# Shaping a minibinder for an HxlR-type protein

How can a small helical protein satisfy a surface that mixes arginines and glutamate with aromatic rings and a proline-rich loop? Charged groups need partners or water, while nonpolar groups need a close fit. That is the problem our target, an HTH hxlR-type domain-containing protein, poses to an 80-residue minibinder.

Target sequence: MKVSTPLAERFPDAVFAAGCPSRTVLDHVMSKWGLLVLLSLGDGEPLRWSELRRRAEGVSEKMLAQTLRTLVADGFVLRDARPVVPPHVEYSLTPRGLELAALLNPLMVWVVDNAPEILEDAASA

Starting binder: GEEELRREKERALRTVDRLERRAARELKRRGLFNRKVQDQADDFFHLARLLVEDSTDIEEEMREIREALRKFLRYIYENN

The two are predicted to dock like this:
Amino acid sequence: MKVSTPLAERFPDAVFAAGCPSRTVLDHVMSKWGLLVLLSLGDGEPLRWSELRRRAEGVSEKMLAQTLRTLVADGFVLRDARPVVPPHVEYSLTPRGLELAALLNPLMVWVVDNAPEILEDAASA
Amino acid sequence: GEEELRREKERALRTVDRLERRAARELKRRGLFNRKVQDQADDFFHLARLLVEDSTDIEEEMREIREALRKFLRYIYENN
Repeated sequence: MKVSTPLAERFPDAVFAAGCPSRTVLDHVMSKWGLLVLLSLGDGEPLRWSELRRRAEGVSEKMLAQTLRTLVADGFVLRDARPVVPPHVEYSLTPRGLELAALLNPLMVWVVDNAPEILEDAASA
Repeated sequence: GEEELRREKERALRTVDRLERRAARELKRRGLFNRKVQDQADDFFHLARLLVEDSTDIEEEMREIREALRKFLRYIYENN
């Protein structure tokens, strides 16, 4: 895919089609918690399930677990579930996930840098 | 079929929820529900739910989960 090519030009039939592969993957990544999970793991350090749960305050356990399952199935996240006592479950990014997180990181940096002004402008409208 | 397996999983997940609440209550009564034990229980029940979701034999999986829970609780009791 050419970097400068408009998306619609490169994929004119698939851009708006329900169920196209790119749209499906994007829906998983940009889901309510998908982006935040990918960025939380973006340092490359594995995180224990209990730590992810604590960081995701305001997210139901069910939603977090479903998000992780989807990202594991897509090959972005690796689950290390050790059959030991006491049990231990960790999540980390795969090489594919690291590549994606590197692309998402500047987006989130931009949001962090601009969110206060954007929200202040919206409140004044 | 697929619909019956899904219904079995839903029932099993509700059972896991009940087991988690019972385990938490029992550990609290014994004064054993500190931060470390809570993290270990969270991991146990998260793993239990993953196993139910991935299973095609829910009855056997639930038997194994109950056995694992007994072993997990024994570990907690013996190390605290």

All structures and outcomes here are computed, reflecting modelled interface quality without experimental support. Each trial mutates the baseline, the best binder so far.

## Trial 1: F44M/L50K/Y75R

Binder F44 touches target P87, L50 meets target R79, and Y75 covers target V85 and P86. What happens when all three change?

Prediction: The set is computed to be highly unfavorable. No reliable pose emerges, so no single mutation can be blamed.

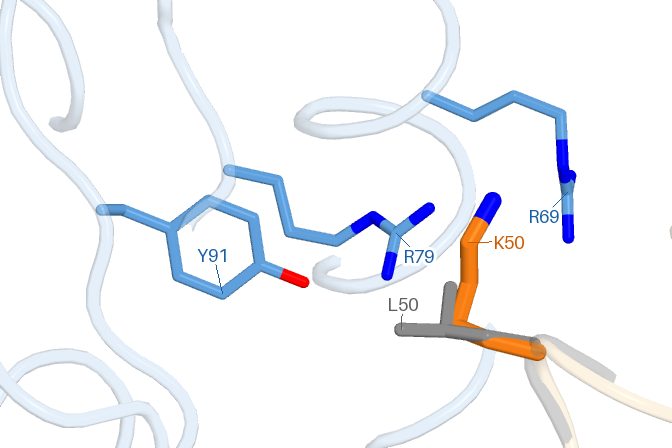
L50K near target R69, R79 and Y91, with the old side chain gray, the new orange and target residues blue. Each close-up shows one of several predicted models, with close polar atoms joined by dashes; the description keeps to bonds found in a majority of the models.

## Trial 2: Y75R

With nothing else changed, can arginine replace tyrosine against target V85 and P86?

Prediction: It is predicted to diminish binding. R75 touches V85 and hydrogen-bonds to its backbone but loses P86, which probably suits a ring better in this pose.

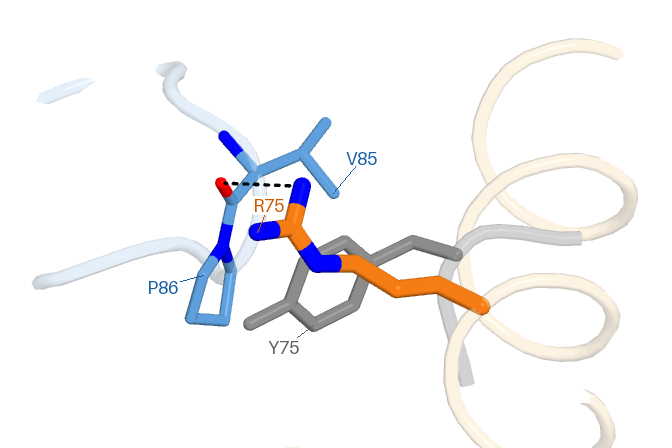
Y75R beside target V85 and P86.

## Trial 3: R25A

R25, on helix 1, has no steady target partner. Does trimming it matter?

Prediction: Alanine is predicted to be tolerated and also makes no contact. The baseline stands.

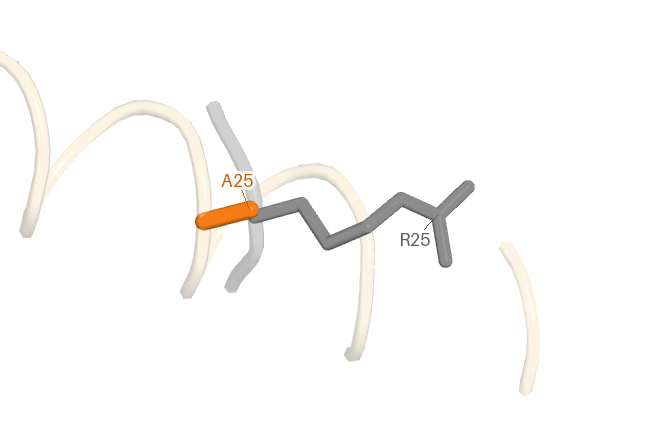
R25A, with no target residue nearby.

## Trial 4: E3A

E3 also lies outside the interface on helix 1. What about removing its charge?

Prediction: The mutation is computed to be neutral, presumably because A3 is equally uninvolved. It is not kept.

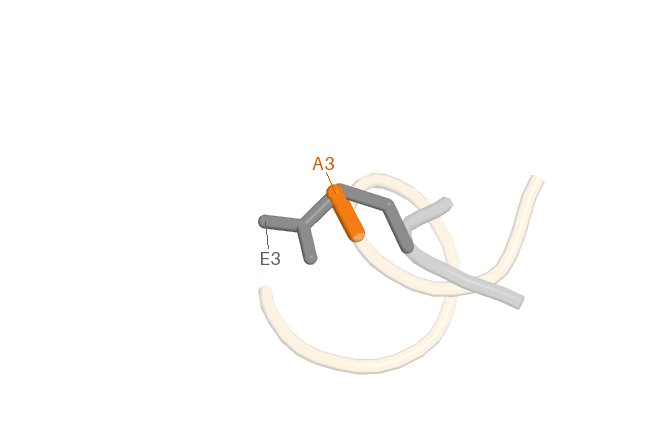
E3A, away from the target.

## Trial 5: L50F

L50, on helix 2, rests against target R79. How does a ring fare there?

Prediction: Phenylalanine is predicted to be damaging. It reaches target R69 as well as R79, so the contacts do not explain the setback.

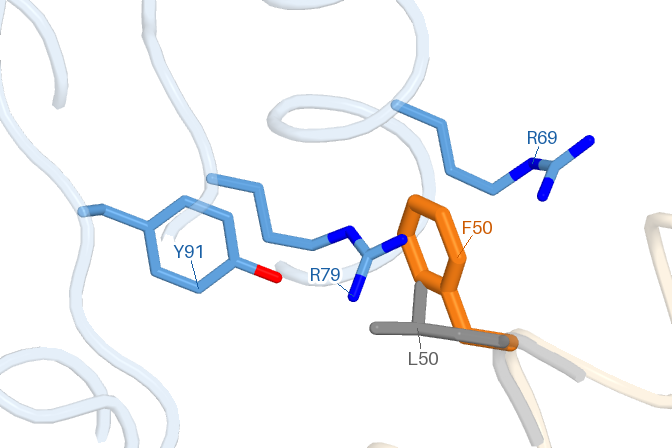
L50F near target R69, R79 and Y91.

## Trial 6: N34S/L50V

Loop residue N34 has no target partner, while L50 meets target R79. What if both shrink?

Prediction: The pair is computed to be favorable and enters the baseline. V50 retains R79, binder L47 reaches target V89, and binder D43 hydrogen-bonds to the target S50 backbone. Valine may let the helix settle closer, though its effect is not isolated.

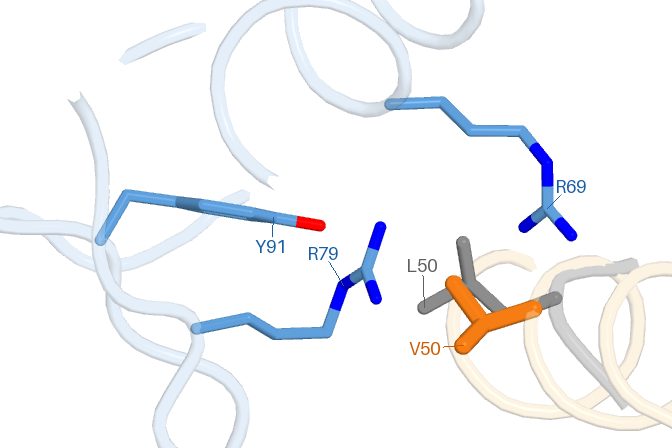
L50V near target R69, R79 and Y91.

## Trial 7: D42Q/R49Y/E53D

Binder D42 and R49 form salt bridges with target R53 and E61, and binder E53 contacts target R69. Can these partnerships be rearranged?

Prediction: The set is predicted to diminish binding. Q42 touches target S50 and R53, Y49 meets target K62, and D53 pairs with R69. One new salt bridge apparently cannot repay two lost.

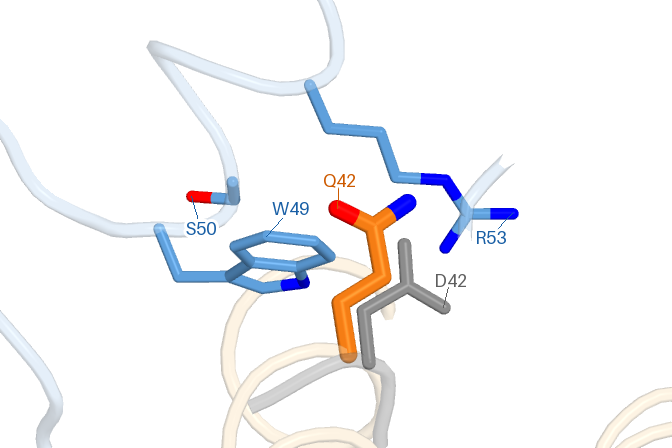
D42Q beside target W49, S50 and R53.

## Trial 8: D39L

D39, on helix 2, touches target S50 and forms a salt bridge with target R54. Will leucine serve?

Prediction: Leucine is computed to be unfavorable. It only grazes S50, and binder D43 loses its backbone hydrogen bond, suggesting that the charge pair anchors this stretch.

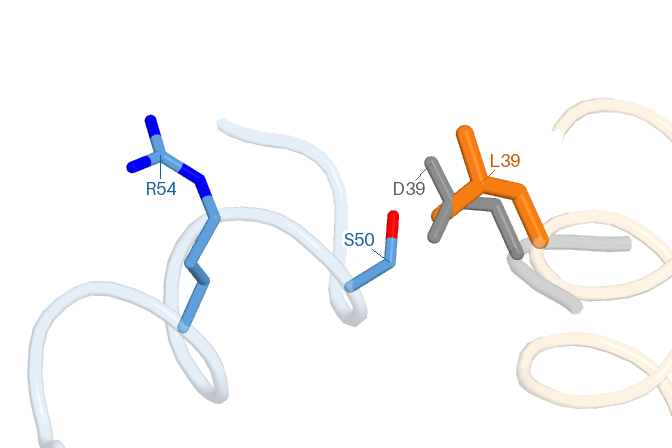
D39L beside target S50 and R54.

## Trial 9: D39T/H46L/E53D

H46 nestles among target W49, V89 and Y91, hydrogen-bonding to the last. What if it changes alongside D39 and E53, the partners of target R54 and R69?

Prediction: The combination is predicted to be severely damaging. L46 keeps the packing, T39 moves to target R48, and D53 pairs with R69. Losing the Y91 hydrogen bond and R54 salt bridge plausibly contributes.

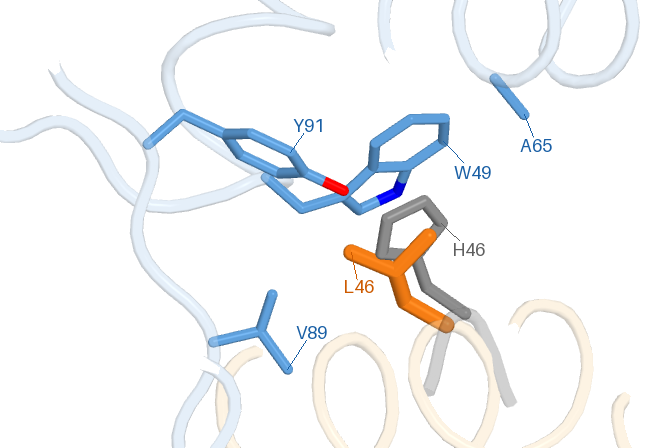
H46L among target W49, V89 and Y91.

## Trial 10: D39N/Q40M/D43P

D39 pairs with target R54, Q40 touches target P86, and D43 engages target R48 and S50. How do uncharged replacements fare?

Prediction: They are computed to be strongly unfavorable. M40 retains P86, but both salt bridges vanish. Proline, lacking a backbone hydrogen-bond donor, may also distort helix 2.

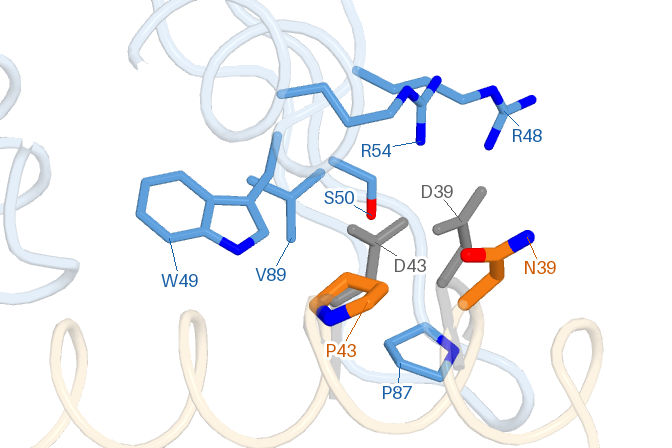
D43P and D39N near target R48, S50 and R54.

## Trial 11: D42E/F44Q/H46M

D42 pairs with target R53, F44 touches target P87, and H46 bonds to target Y91. Do more flexible side chains help?

Prediction: Together they are predicted to diminish binding. Q44 retains P87, while E42 meets target S50 and M46 meets target W49 and A65. The lost R53 and Y91 interactions are likely costs.

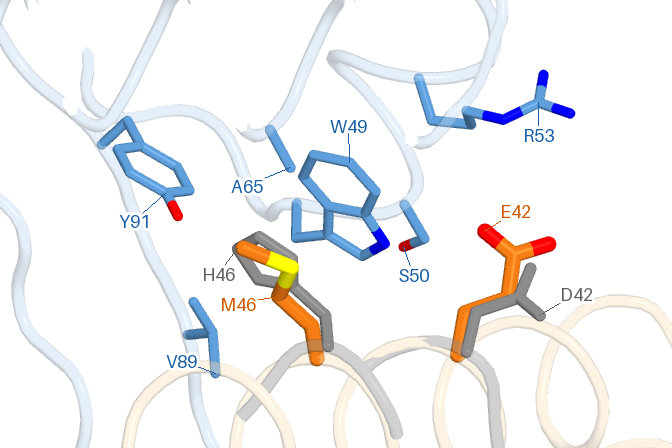
H46M and D42E near target W49, R53 and Y91.

## Trial 12: L47G

L47, on helix 2, leans on target V89. What follows from removing its side chain?

Prediction: Glycine is predicted to boost binding and joins the baseline. It only brushes the target, but the pose shifts and binder D43 gains contacts with target R48 and S50. Glycine usually destabilizes helices, yet here the room it frees may matter more.

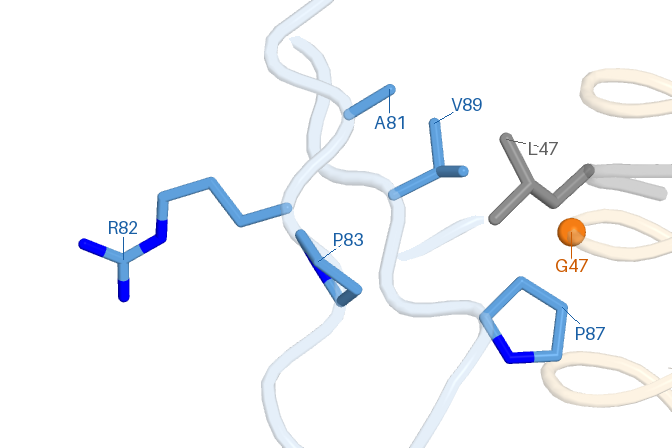
L47G near target P83, P87 and V89.

## Trial 13: D39Y/H46M

D39 still pairs with target R54, and H46 with target Y91. Can packing replace these polar links?

Prediction: The pair is computed to be very unfavorable. Y39 lies against target S50 and R54 without a salt bridge, and M46 keeps only target W49. Both losses probably count.

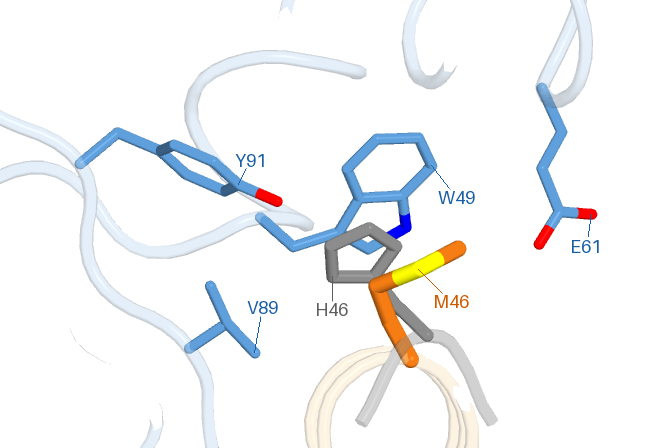
H46M near target W49, V89 and Y91.

## Trial 14: L51Q/L69A/Y75K

In this pose L51 touches target P87, while L69 and Y75, on helix 3, have no steady target contact. What does replacing them do?

Prediction: The set is predicted to be advantageous and is carried forward. Q51 retains P87, A69 and K75 stay unengaged, and binder D43 gains a hydrogen bond to the target W49 backbone. That bond may help, but cannot be traced to one mutation.

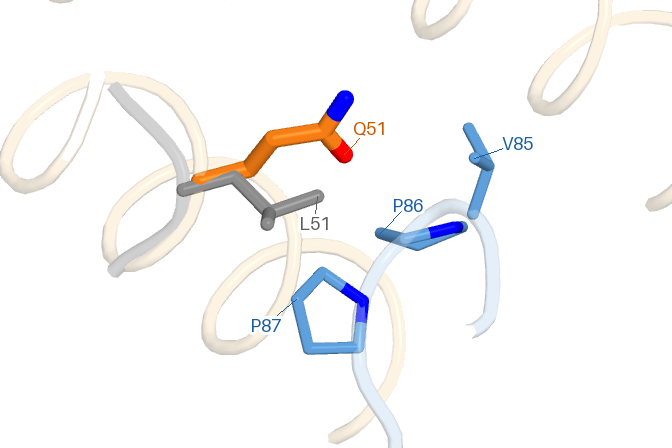
L51Q beside target V85, P86 and P87.

## Trial 15: D39A/H46M/V50Y

V50 touches target R79 and V89. What if it grows while D39 and H46, partners of target R54 and Y91, turn nonpolar?

Prediction: The trade is computed to be unfavorable. Y50 adds target A81 and P87, but A39 loses R54 and M46 touches only target W49 and E61. Extra packing seems insufficient compensation.

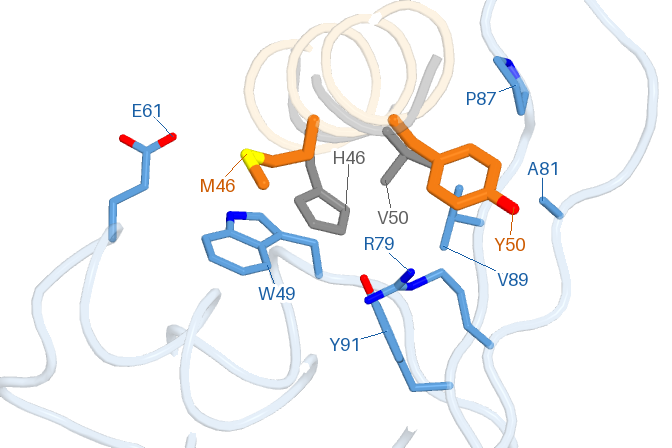
V50Y and H46M near target W49, R79, P87 and Y91.

## Trial 16: G47I/A68S

G47 skims target P86, P87 and V89, and A68 touches target V85. How do isoleucine and serine fit?

Prediction: They are predicted to diminish binding sharply. I47 contacts P87 and V89, S68 disengages, and the pose shifts, costing binder D43 its bond to target W49. Bulk at 47 may wedge the proteins apart, consistent with trial 12.

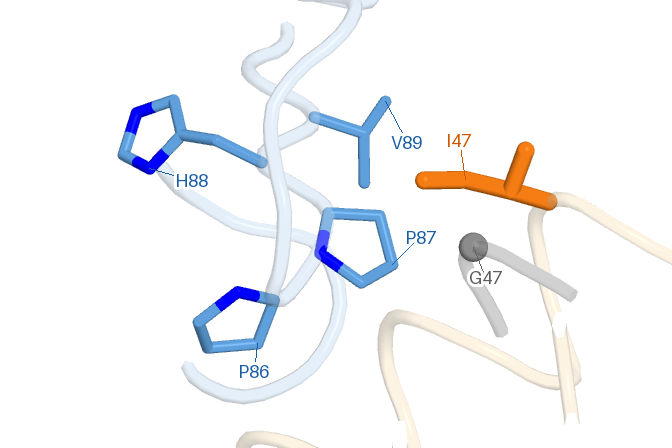
G47I beside target P86, P87 and V89.

## Trial 17: R25A

R25 still lacks a target partner. Does alanine behave differently on this baseline?

Prediction: Again it is predicted to be tolerated and is not kept. A25 stays unengaged, and a new contact between binder R35 and target R54 apparently adds little.

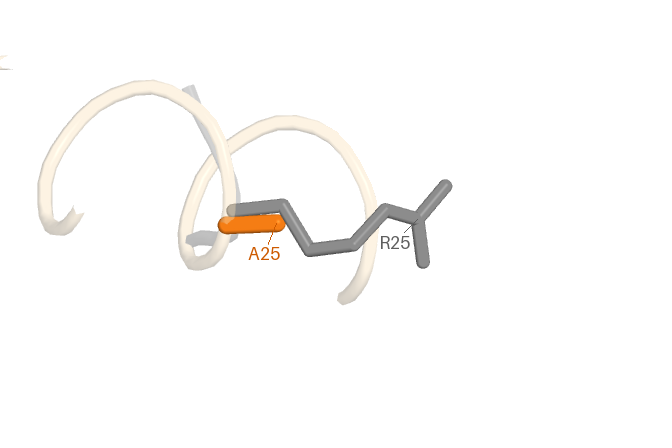
R25A, with no target residue in range.

## Trial 18: F44L/A48T/E64Q

F44 now rests on target P86, which binder A48 grazes, and E64 touches target V85. Can this patch be reshaped?

Prediction: The set is predicted to be damaging. L44 and T48 meet target P87 instead, while binder positions 64 and 68 lose V85, suggesting that broad coverage of the loop matters.

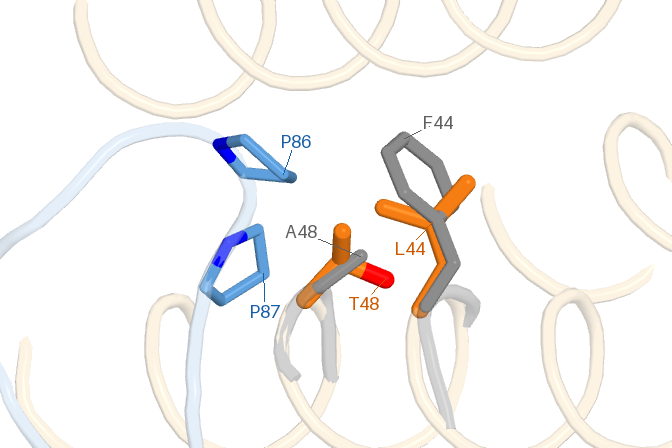
F44L and A48T beside target P86 and P87.

## Trial 19: Q51V/E60Q

Q51 lies against target P87, and E60, on helix 3, has no target partner. What do valine and glutamine bring?

Prediction: The pair is computed to be unfavorable. V51 retains P87 and Q60 stays unengaged, so the contacts offer no explanation.

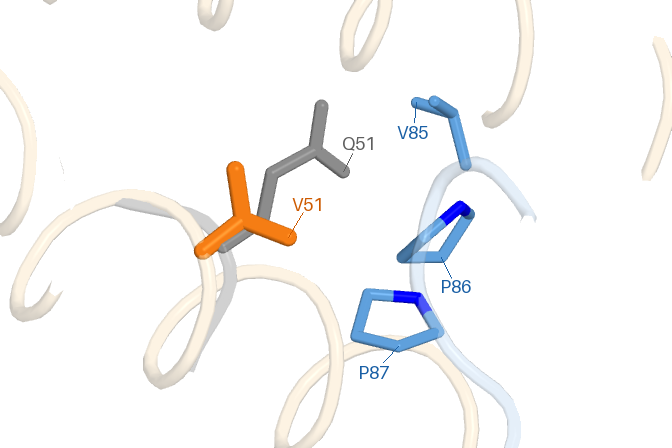
Q51V beside target V85, P86 and P87.

## The resulting design

The best design carries N34S/L47G/L50V/L51Q/L69A/Y75K. Its interface is confidently modelled and predicted to be far better than the starting one.

Final binder: GEEELRREKERALRTVDRLERRAARELKRRGLFSRKVQDQADDFFHGARVQVEDSTDIEEEMREIREAARKFLRKIYENN

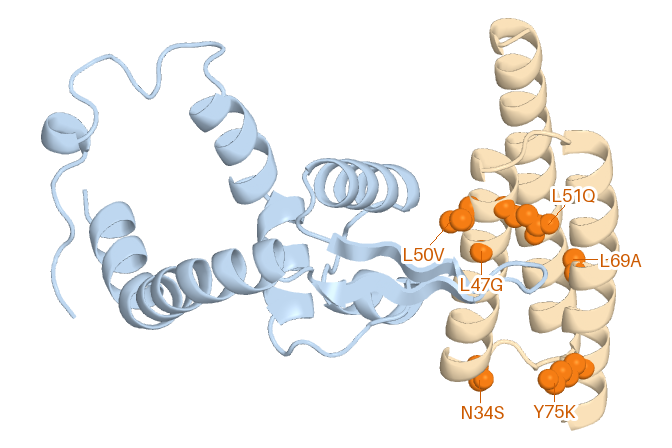
The final complex, with the target pale blue, the binder pale orange and mutated side chains as orange spheres.

## What this target wants

The predictions favor an interface carried by binder helix 2. Aspartates at 39, 43 and 54 pair with target R54, R48 and R79, and D43 also bonds to the target backbone at W49 and S50. Binder R49 complements target E61, while histidine at 46 combines aromatic packing with a hydrogen bond to target Y91.

Around these anchors, they favor glycine at 47 and a compact residue such as valine at 50, with binder F44, Q51, E64 and A68 covering target V85 to P87. They argue against bulk at 47, rings at 50, proline at 43, and trading polar partnerships for nonpolar contact, though several of these lessons rest on combined mutations.